Student: The target is a DUF6876 domain-containing protein from the Bacteroidota/Chlorobiota group.

Target sequence: MNSAKEIKDNLNLFTGTEHYYQHPFGIMYTDGIKFLADSCACYWLIDAVASWQYDEKVKQEEFQVYKLKVNEDKSAILNIEDGNYNIIQTQEIDFTDFPLEEIQLWFTNNVLYLPSEH

Starting minibinder: MRKRLSKEEKEILLETQKEIGIDYLKKKGYDVEFIELIFAILESSAEEYEGVNLSSYFINMLKPFGLTDEELEKVKKEVEEEYKKVLKEKKKKQ

Co-folded model of the target and the binder:
């Protein structure tokens, strides 16, 4: 199992993508997102992003920012922002084994990316 | 505090969430094929993530599909009541 440091170091290596993967709800995601999901066991996070595309406020935003913050008690908050740092939706998570304190993801043109890949 | 669920308890909870959740999603106007896809994803996530709180995950997964906070609370209570009923009945038959 990779340590949090090893995961973070490897995430920085994704500066573009060779492949696009399709989620059943019709969004796409990159090599970096696939690596994150595999390394952190966080396909539920991709599920969440895909599900939020059905929300009226979120789906109207051409550029979306997803910020996951994990608290010391293993609860977490997923904040969804527009491209202007306004929080437009929040998802409270009672418990997660997500191994990093935080992660930021970008969604635009129907593709979920790591910021380093955009 | 979250309780660790046995395989049987997890299966009962998932089935109960599906039965009750389907009714609420139908009322929001989603077609049956899409609703089935929602629950296929829920079931897949439950199998992959031992640490996932299924009750909380289920409610959070429904939120993007237009359920109000009042509706989500009703779903949570209905699932909890039905889950306990089904679990109690299955323990009697064992």
């Amino acid at each position: 199992m990779n340590s949090a440091k090893e995961i973070k170091d490897n995430l920085n290596l994704f500066t573009g993508t060779e492949h696009y993967y399709q989620h059943p709800f019709g969004i796409m995601y990159t090599d970096g997102i696939k690596f994150l999901a595999d390394s952190c066991a966080c396909y539920w996070l991709i599920d969440a992003v895909a599900s939020w595309q059905y929300d009226e406020k979120v789906k109207q935003e051409e550029f979306q920012v997803y910020k996951l913050k994990v608290n010391e008690d293993k609860s977490a908050i997923l904040n969804i922002e527009d491209g202007n740092y306004n929080i437009i939706q929040t998802q409270e998570i009672d418990f997660t084994d997500f191994p990093l304190e935080e992660i930021q993801l970008w969604f635009t043109n129907n593709v979920l990316y790591l910021p380093s890949e955009h | 505090m979250r309780k660790r669920l046995s395989k049987e308890e997890k299966e009962i909870l998932l089935e109960t969430q599906k039965e009750i959740g389907i009714d609420y999603l139908k009322k929001k106007g989603y077609d049956v094929e899409f609703i089935e896809l929602i629950f296929a994803i829920l079931e897949s996530s439950a199998e992959e993530y031992e640490g996932v709180n299924l009750s909380s995950y289920f409610i959070n997964m429904l939120k993007p599909f237009g359920l109000t906070d009042e509706e989500l609370e009703k779903v949570k209570k209905e699932v909890e009541e039905e889950y306990k009923k089904v679990l109690k009945e299955k323990k009697k038959k064992q």

Tutor: All structures and binding changes here are computed, not measured.

Student: Binder Ser56, in helix 3, hydrogen-bonds to target Asp94. Does Ser56→Val retain, exceed or fall short of the starting design's binding?

Tutor: It is predicted to fall short. Valine still touches Asp94 but has no hydroxyl to bond with it, which may explain the drop. The starting design remains our template, the best so far.

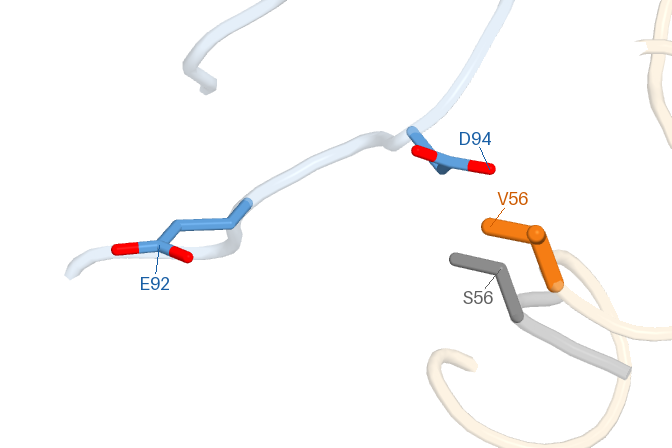
Ser56→Val beside target Glu92 and Asp94, with the old side chain gray, the new one orange and target residues blue. Dashes in these pictures mark polar contacts in a single prediction; only those that persist from model to model count as bonds in the text.

Student: Binder loop residue Phe65 rests against target Phe25, Ser51 and Tyr54. Would you expect Phe65→Met to help engagement?

Tutor: No, predicted engagement is about the same, so the template stays. Methionine reaches the same residues, suggesting a flexible hydrophobic chain can replace the ring.

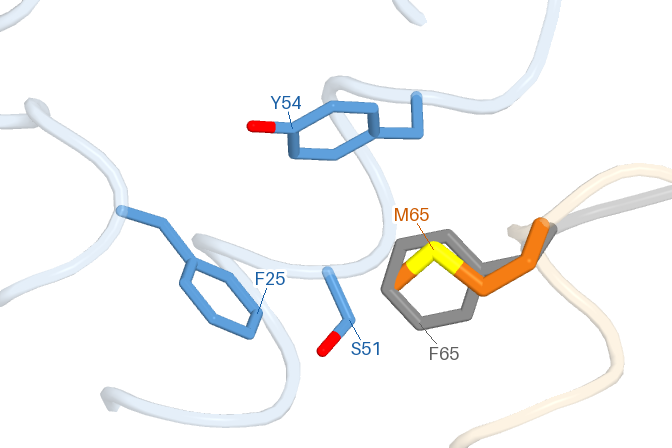
Phe65→Met with target Phe25, Ser51 and Tyr54.

Student: In binder helix 2, Phe34 contacts target Phe25 and Tyr54, while Glu48 grazes target Tyr43. Would I regret ordering Phe34→Ile/Glu48→Asn?

Tutor: Not really; modelled binding is essentially unchanged, though neither substitution is kept. Ile34 only brushes Tyr54, and Asn48 makes no lasting contact. The contacts don't explain why this costs so little.

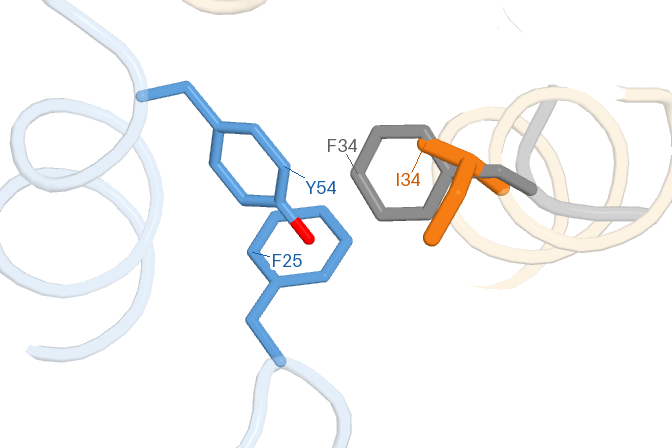
Phe34→Ile with target Phe25 and Tyr54.

Student: Binder Leu37 lies against target Pro24 and Phe25, and binder loop residue Pro64 against target Ser51 and Trp52. How does Leu37→Trp/Pro64→Tyr alter the interaction?

Tutor: The predicted interaction is greatly diminished. This candidate cannot be placed reliably, so its contacts are unknown. Either bulky ring might crowd the interface.

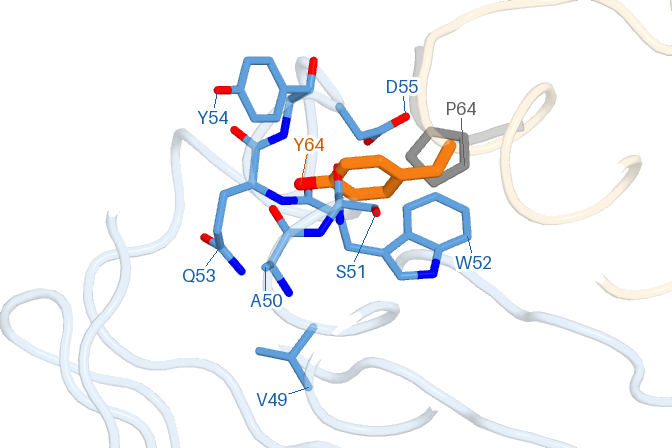
Pro64→Tyr laid onto the earlier design's pose, near target Ser51, Trp52 and Asp55.

Student: Binder Glu48 only skims target Tyr43. Weaker or stronger with Glu48→Arg?

Tutor: Neither, by prediction, so glutamate stays. Arginine skims Tyr43 too, and charge seems to matter little at so peripheral a contact in this template.

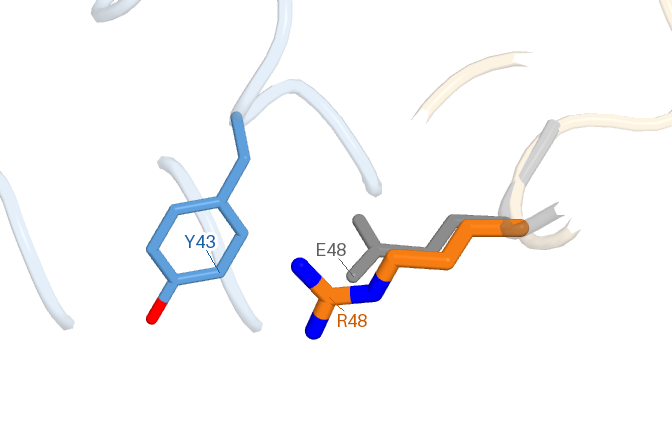
Glu48→Arg with target Tyr43.

Student: Back to binder Ser56 and its hydrogen bond to target Asp94. Does Ser56→Arg match, exceed or fall short of the template?

Tutor: Its computed binding falls short, despite a salt bridge to Asp94. As with valine, binder Tyr49 loses some contacts, so a residue larger than serine may shift how the binder sits.

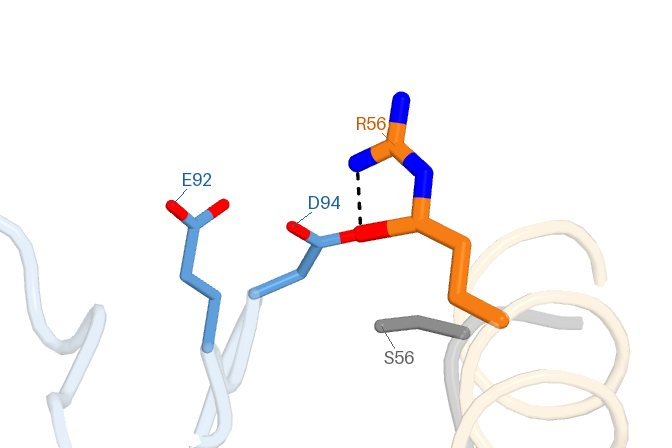
Ser56→Arg with target Glu92 and Asp94.

Student: Would Phe34→His help, where the binder's ring meets target Phe25 and Tyr54?

Tutor: No, it is expected to hinder engagement. Histidine hydrogen-bonds to Tyr54 but leaves Phe25. The isoleucine candidate also loses Phe25 without penalty, so histidine's polarity beside this aromatic patch is a likelier cause.

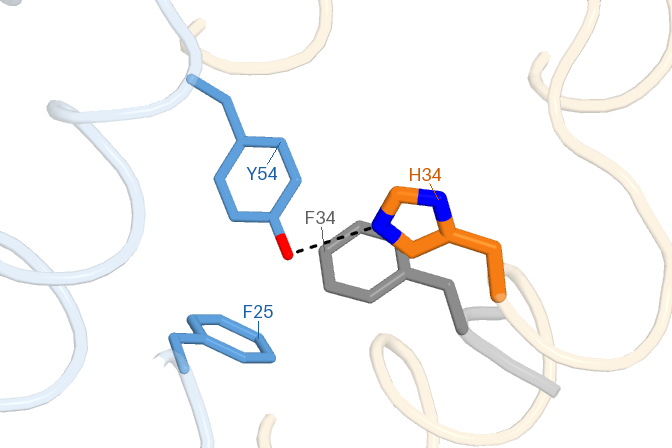
Phe34→His with target Phe25 and Tyr54.

Student: Phe34→Tyr/Pro64→Ile changes that same ring and the binder proline beside target Ser51 and Trp52. Is it an order I'd regret?

Tutor: Probably; predicted binding gets much worse, and no trustworthy arrangement emerges. Both candidates replacing Pro64 have fared badly, but each carries another substitution that could be responsible.

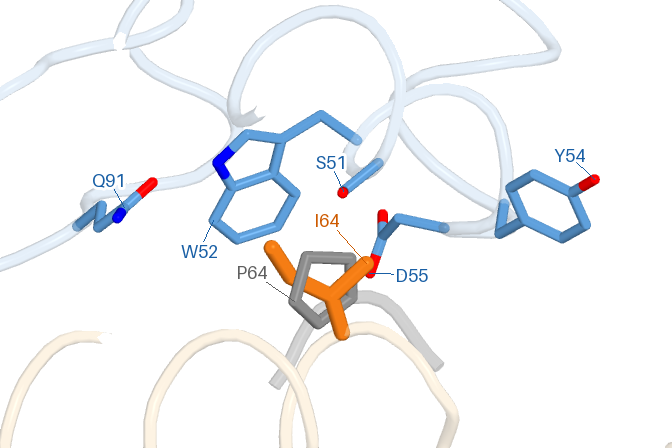
Pro64→Ile near target Ser51, Trp52 and Asp55.

Student: Binder Leu37 covers target Pro24 and Phe25, and binder Ser56 bonds to target Asp94. State how Leu37→Lys/Ser56→Arg alters the interaction.

Tutor: It is diminished in the model. Lys37 hardly reaches its hydrophobic neighbours, and Arg56 touches Asp94 without a salt bridge. Arg56 is unfavorable alone, so lysine's share is unclear.

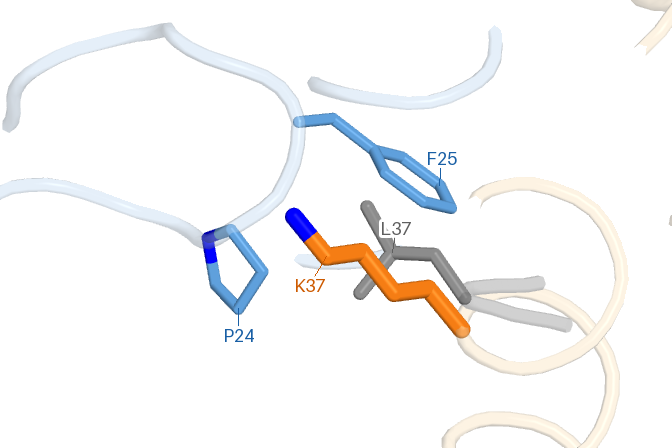
Leu37→Lys with target Pro24 and Phe25.

Student: Binder Ile41 sits against target Pro24, Phe25 and Asp47, along the helix from Phe34, which meets target Phe25 and Tyr54. Weaker or stronger with Phe34→Leu/Ile41→Tyr?

Tutor: Far weaker, the prediction says. Tyr41 keeps those neighbours and adds a hydrogen bond to Asp47, while Leu34 keeps only Tyr54. Tyrosine may be too bulky here, though the pair's effects can't be separated.

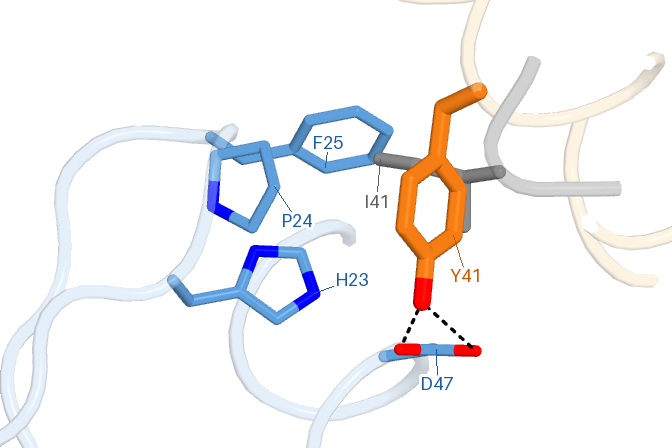
Ile41→Tyr with target His23, Pro24, Phe25 and Asp47.

Student: Binder Ala40 has no stable target contact, unlike Leu37 on target Pro24 and Phe25. Does Leu37→Lys/Ala40→Lys retain, exceed or fall short of the template's binding?

Tutor: It is predicted to fall short. Lys40 finds no partner, and Lys37 again only grazes the patch. Both Lys37 candidates suggest these nonpolar rings prefer leucine to a charged chain, though neither isolates it.

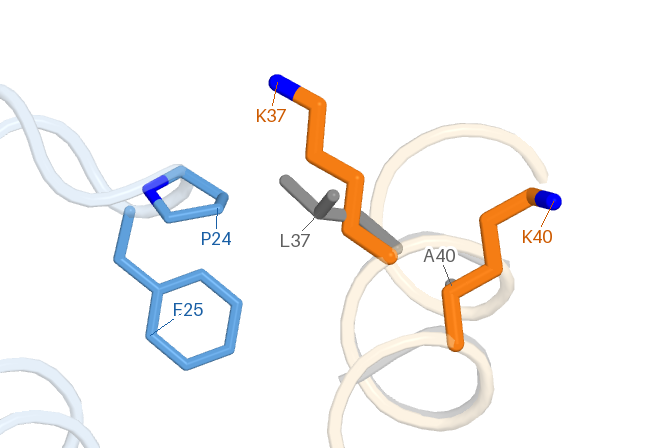
Leu37→Lys/Ala40→Lys with target Pro24 and Phe25.

Student: Would you expect Pro64→Met alone to help, where the binder meets target Ser51 and Trp52?

Tutor: No, it should severely hinder engagement, by prediction. Methionine keeps those contacts, but neighbouring Lys63 loses target Trp52 and its hydrogen bond to the backbone of target Thr90. Proline's rigid ring probably shapes this loop, which fits the tyrosine and isoleucine candidates too.

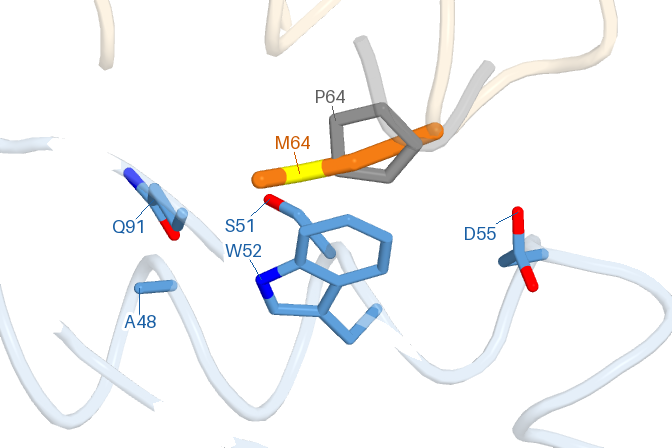
Pro64→Met near target Ser51, Trp52 and Gln91.

Student: Binder loop residue Tyr49 lies along target Ala41 through Trp44, hydrogen-bonding to the backbone at Tyr43 and Trp44. Binder Asn60, in helix 3, touches target Gln91 and bonds to Glu92's backbone. Would I regret Tyr49→Ile/Asn60→Gln?

Tutor: No, it improves predicted binding and becomes the template. Ile49 nestles against target Trp44 and Phe95. Gln60 keeps the Glu92 bond, adds a backbone hydrogen bond with Gln91, and contacts target Glu92 and Ile93. Binder Glu48 now bonds to target Cys42's backbone, perhaps using room tyrosine vacates. Either substitution could supply the gain.

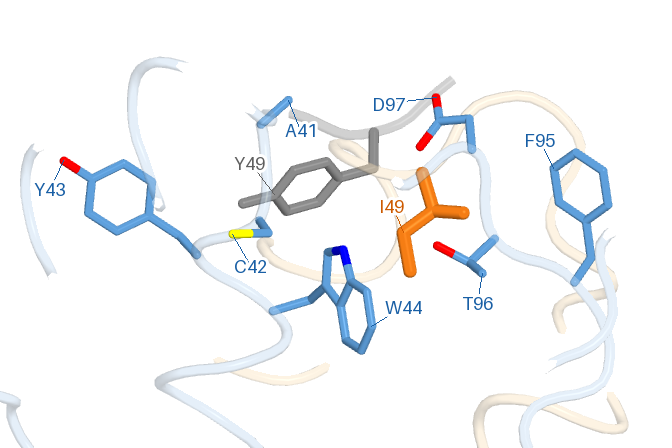
Tyr49→Ile with target Ala41 through Trp44 and Phe95 through Asp97.

Student: In this template, binder Tyr57 has lost its hydrogen bond to target Asp47 and only brushes target Trp44. How does Tyr57→Phe alter the interaction?

Tutor: The computed interaction is diminished. Phe57 settles against Trp44, but binder Ile49 loses both aromatic partners and Gln60 its Gln91 bond. Removing the hydroxyl may reposition the ring at their expense.

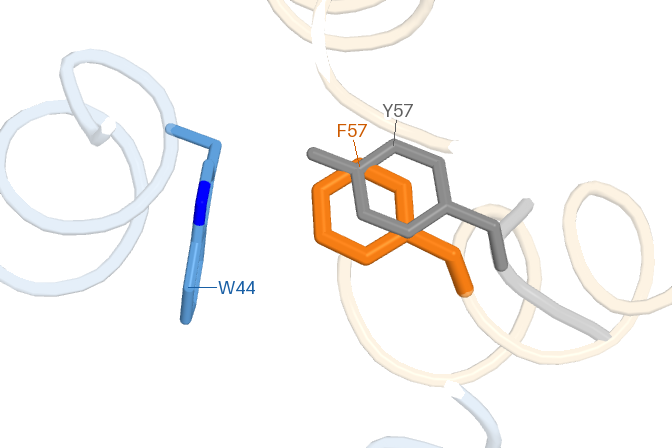
Tyr57→Phe with target Trp44.

Student: Binder Ile49 contacts target Trp44 and Phe95. Weaker or stronger with Ile49→Phe?

Tutor: Weaker, as modelled. Phenylalanine holds no consistent contact with the target, so a compact branched chain seems to fit this spot better than a broad ring.

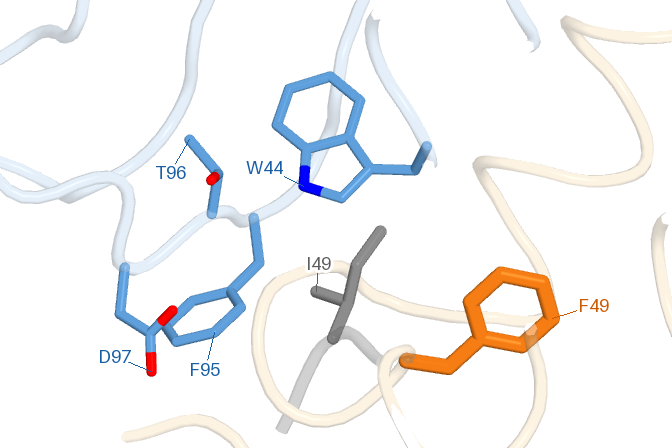
Ile49→Phe with target Trp44, Phe95, Thr96 and Asp97.

Student: Binder loop residue Glu50 grazes target Phe95 and Asp97. Does Glu50→Pro match, exceed or fall short of the template?

Tutor: It exceeds it in predicted binding and becomes the new template. Pro50 has no persistent target contact, so contacts don't explain the gain. Proline may stiffen the loop beside Ile49, or losing the negative charge may ease repulsion from Asp97.

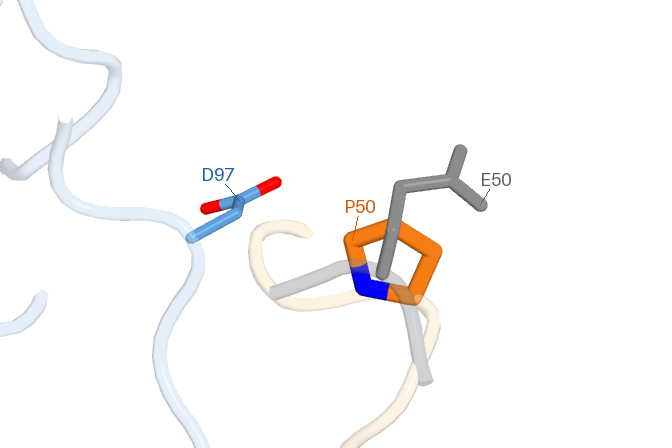
Glu50→Pro with target Asp97.

Student: Binder Gln60 hydrogen-bonds with target Gln91 and Glu92. Would you expect Gln60→Asn to help engagement?

Tutor: No, it is predicted to hinder it. Asparagine keeps the Glu92 bond but loses the Gln91 bond, and binder Lys63 loses its bond to target Thr90. This isolates a benefit of glutamine, whose extra methylene probably suits the distance to that strand.

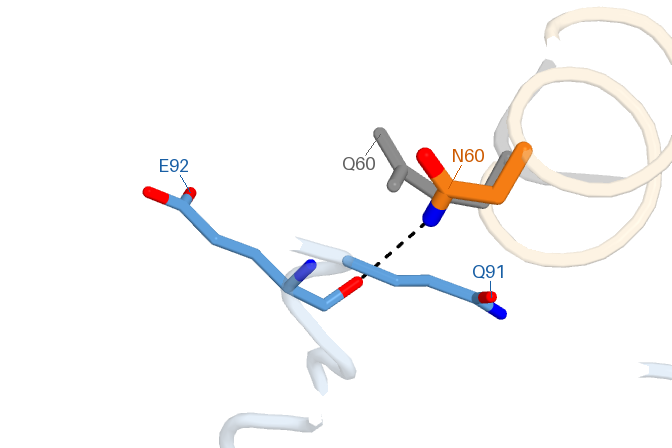
Gln60→Asn with target Gln91 and Glu92.

Student: Which candidate is best overall?

Tutor: The one carrying Tyr49→Ile/Glu50→Pro/Asn60→Gln, with a confidently modelled interface and far better predicted binding than the start.

Final sequence: MRKRLSKEEKEILLETQKEIGIDYLKKKGYDVEFIELIFAILESSAEEIPGVNLSSYFIQMLKPFGLTDEELEKVKKEVEEEYKKVLKEKKKKQ

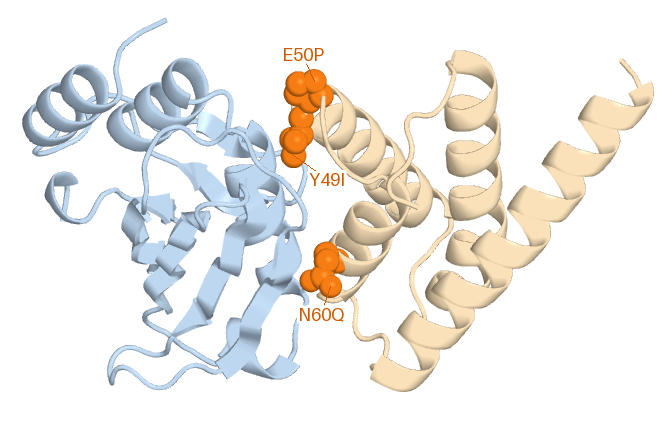
The final complex, with the target pale blue, the binder pale orange and side chains that differ from the start as orange spheres.

Student: What does this target want from a binder?

Tutor: The predictions favor hydrophobic cover over target Pro24, Phe25 and Tyr54, supplied by binder Phe34, Leu37, Ile38, Ile41 and Phe65, with methionine tolerated at 65. They favor compact Ile49 against target Trp44 and Phe95, followed by proline at 50. With that loop, binder Glu48 hydrogen-bonds to the target backbone from Cys42 to Trp44, so its earlier tolerance of substitution may no longer hold.

Further along the binder, they favor small Ser56, tyrosine at 57, Gln60 and Lys63 bonding along the target's Thr90 to Glu92 strand, and especially Pro64 against target Ser51 and Trp52. They argue against replacing that proline, against histidine at 34 or phenylalanine at 49, and, less certainly, against lysine at 37 or large rings at 37 and 41. A new hydrogen bond or salt bridge is not enough to improve predicted binding when the surrounding fit suffers.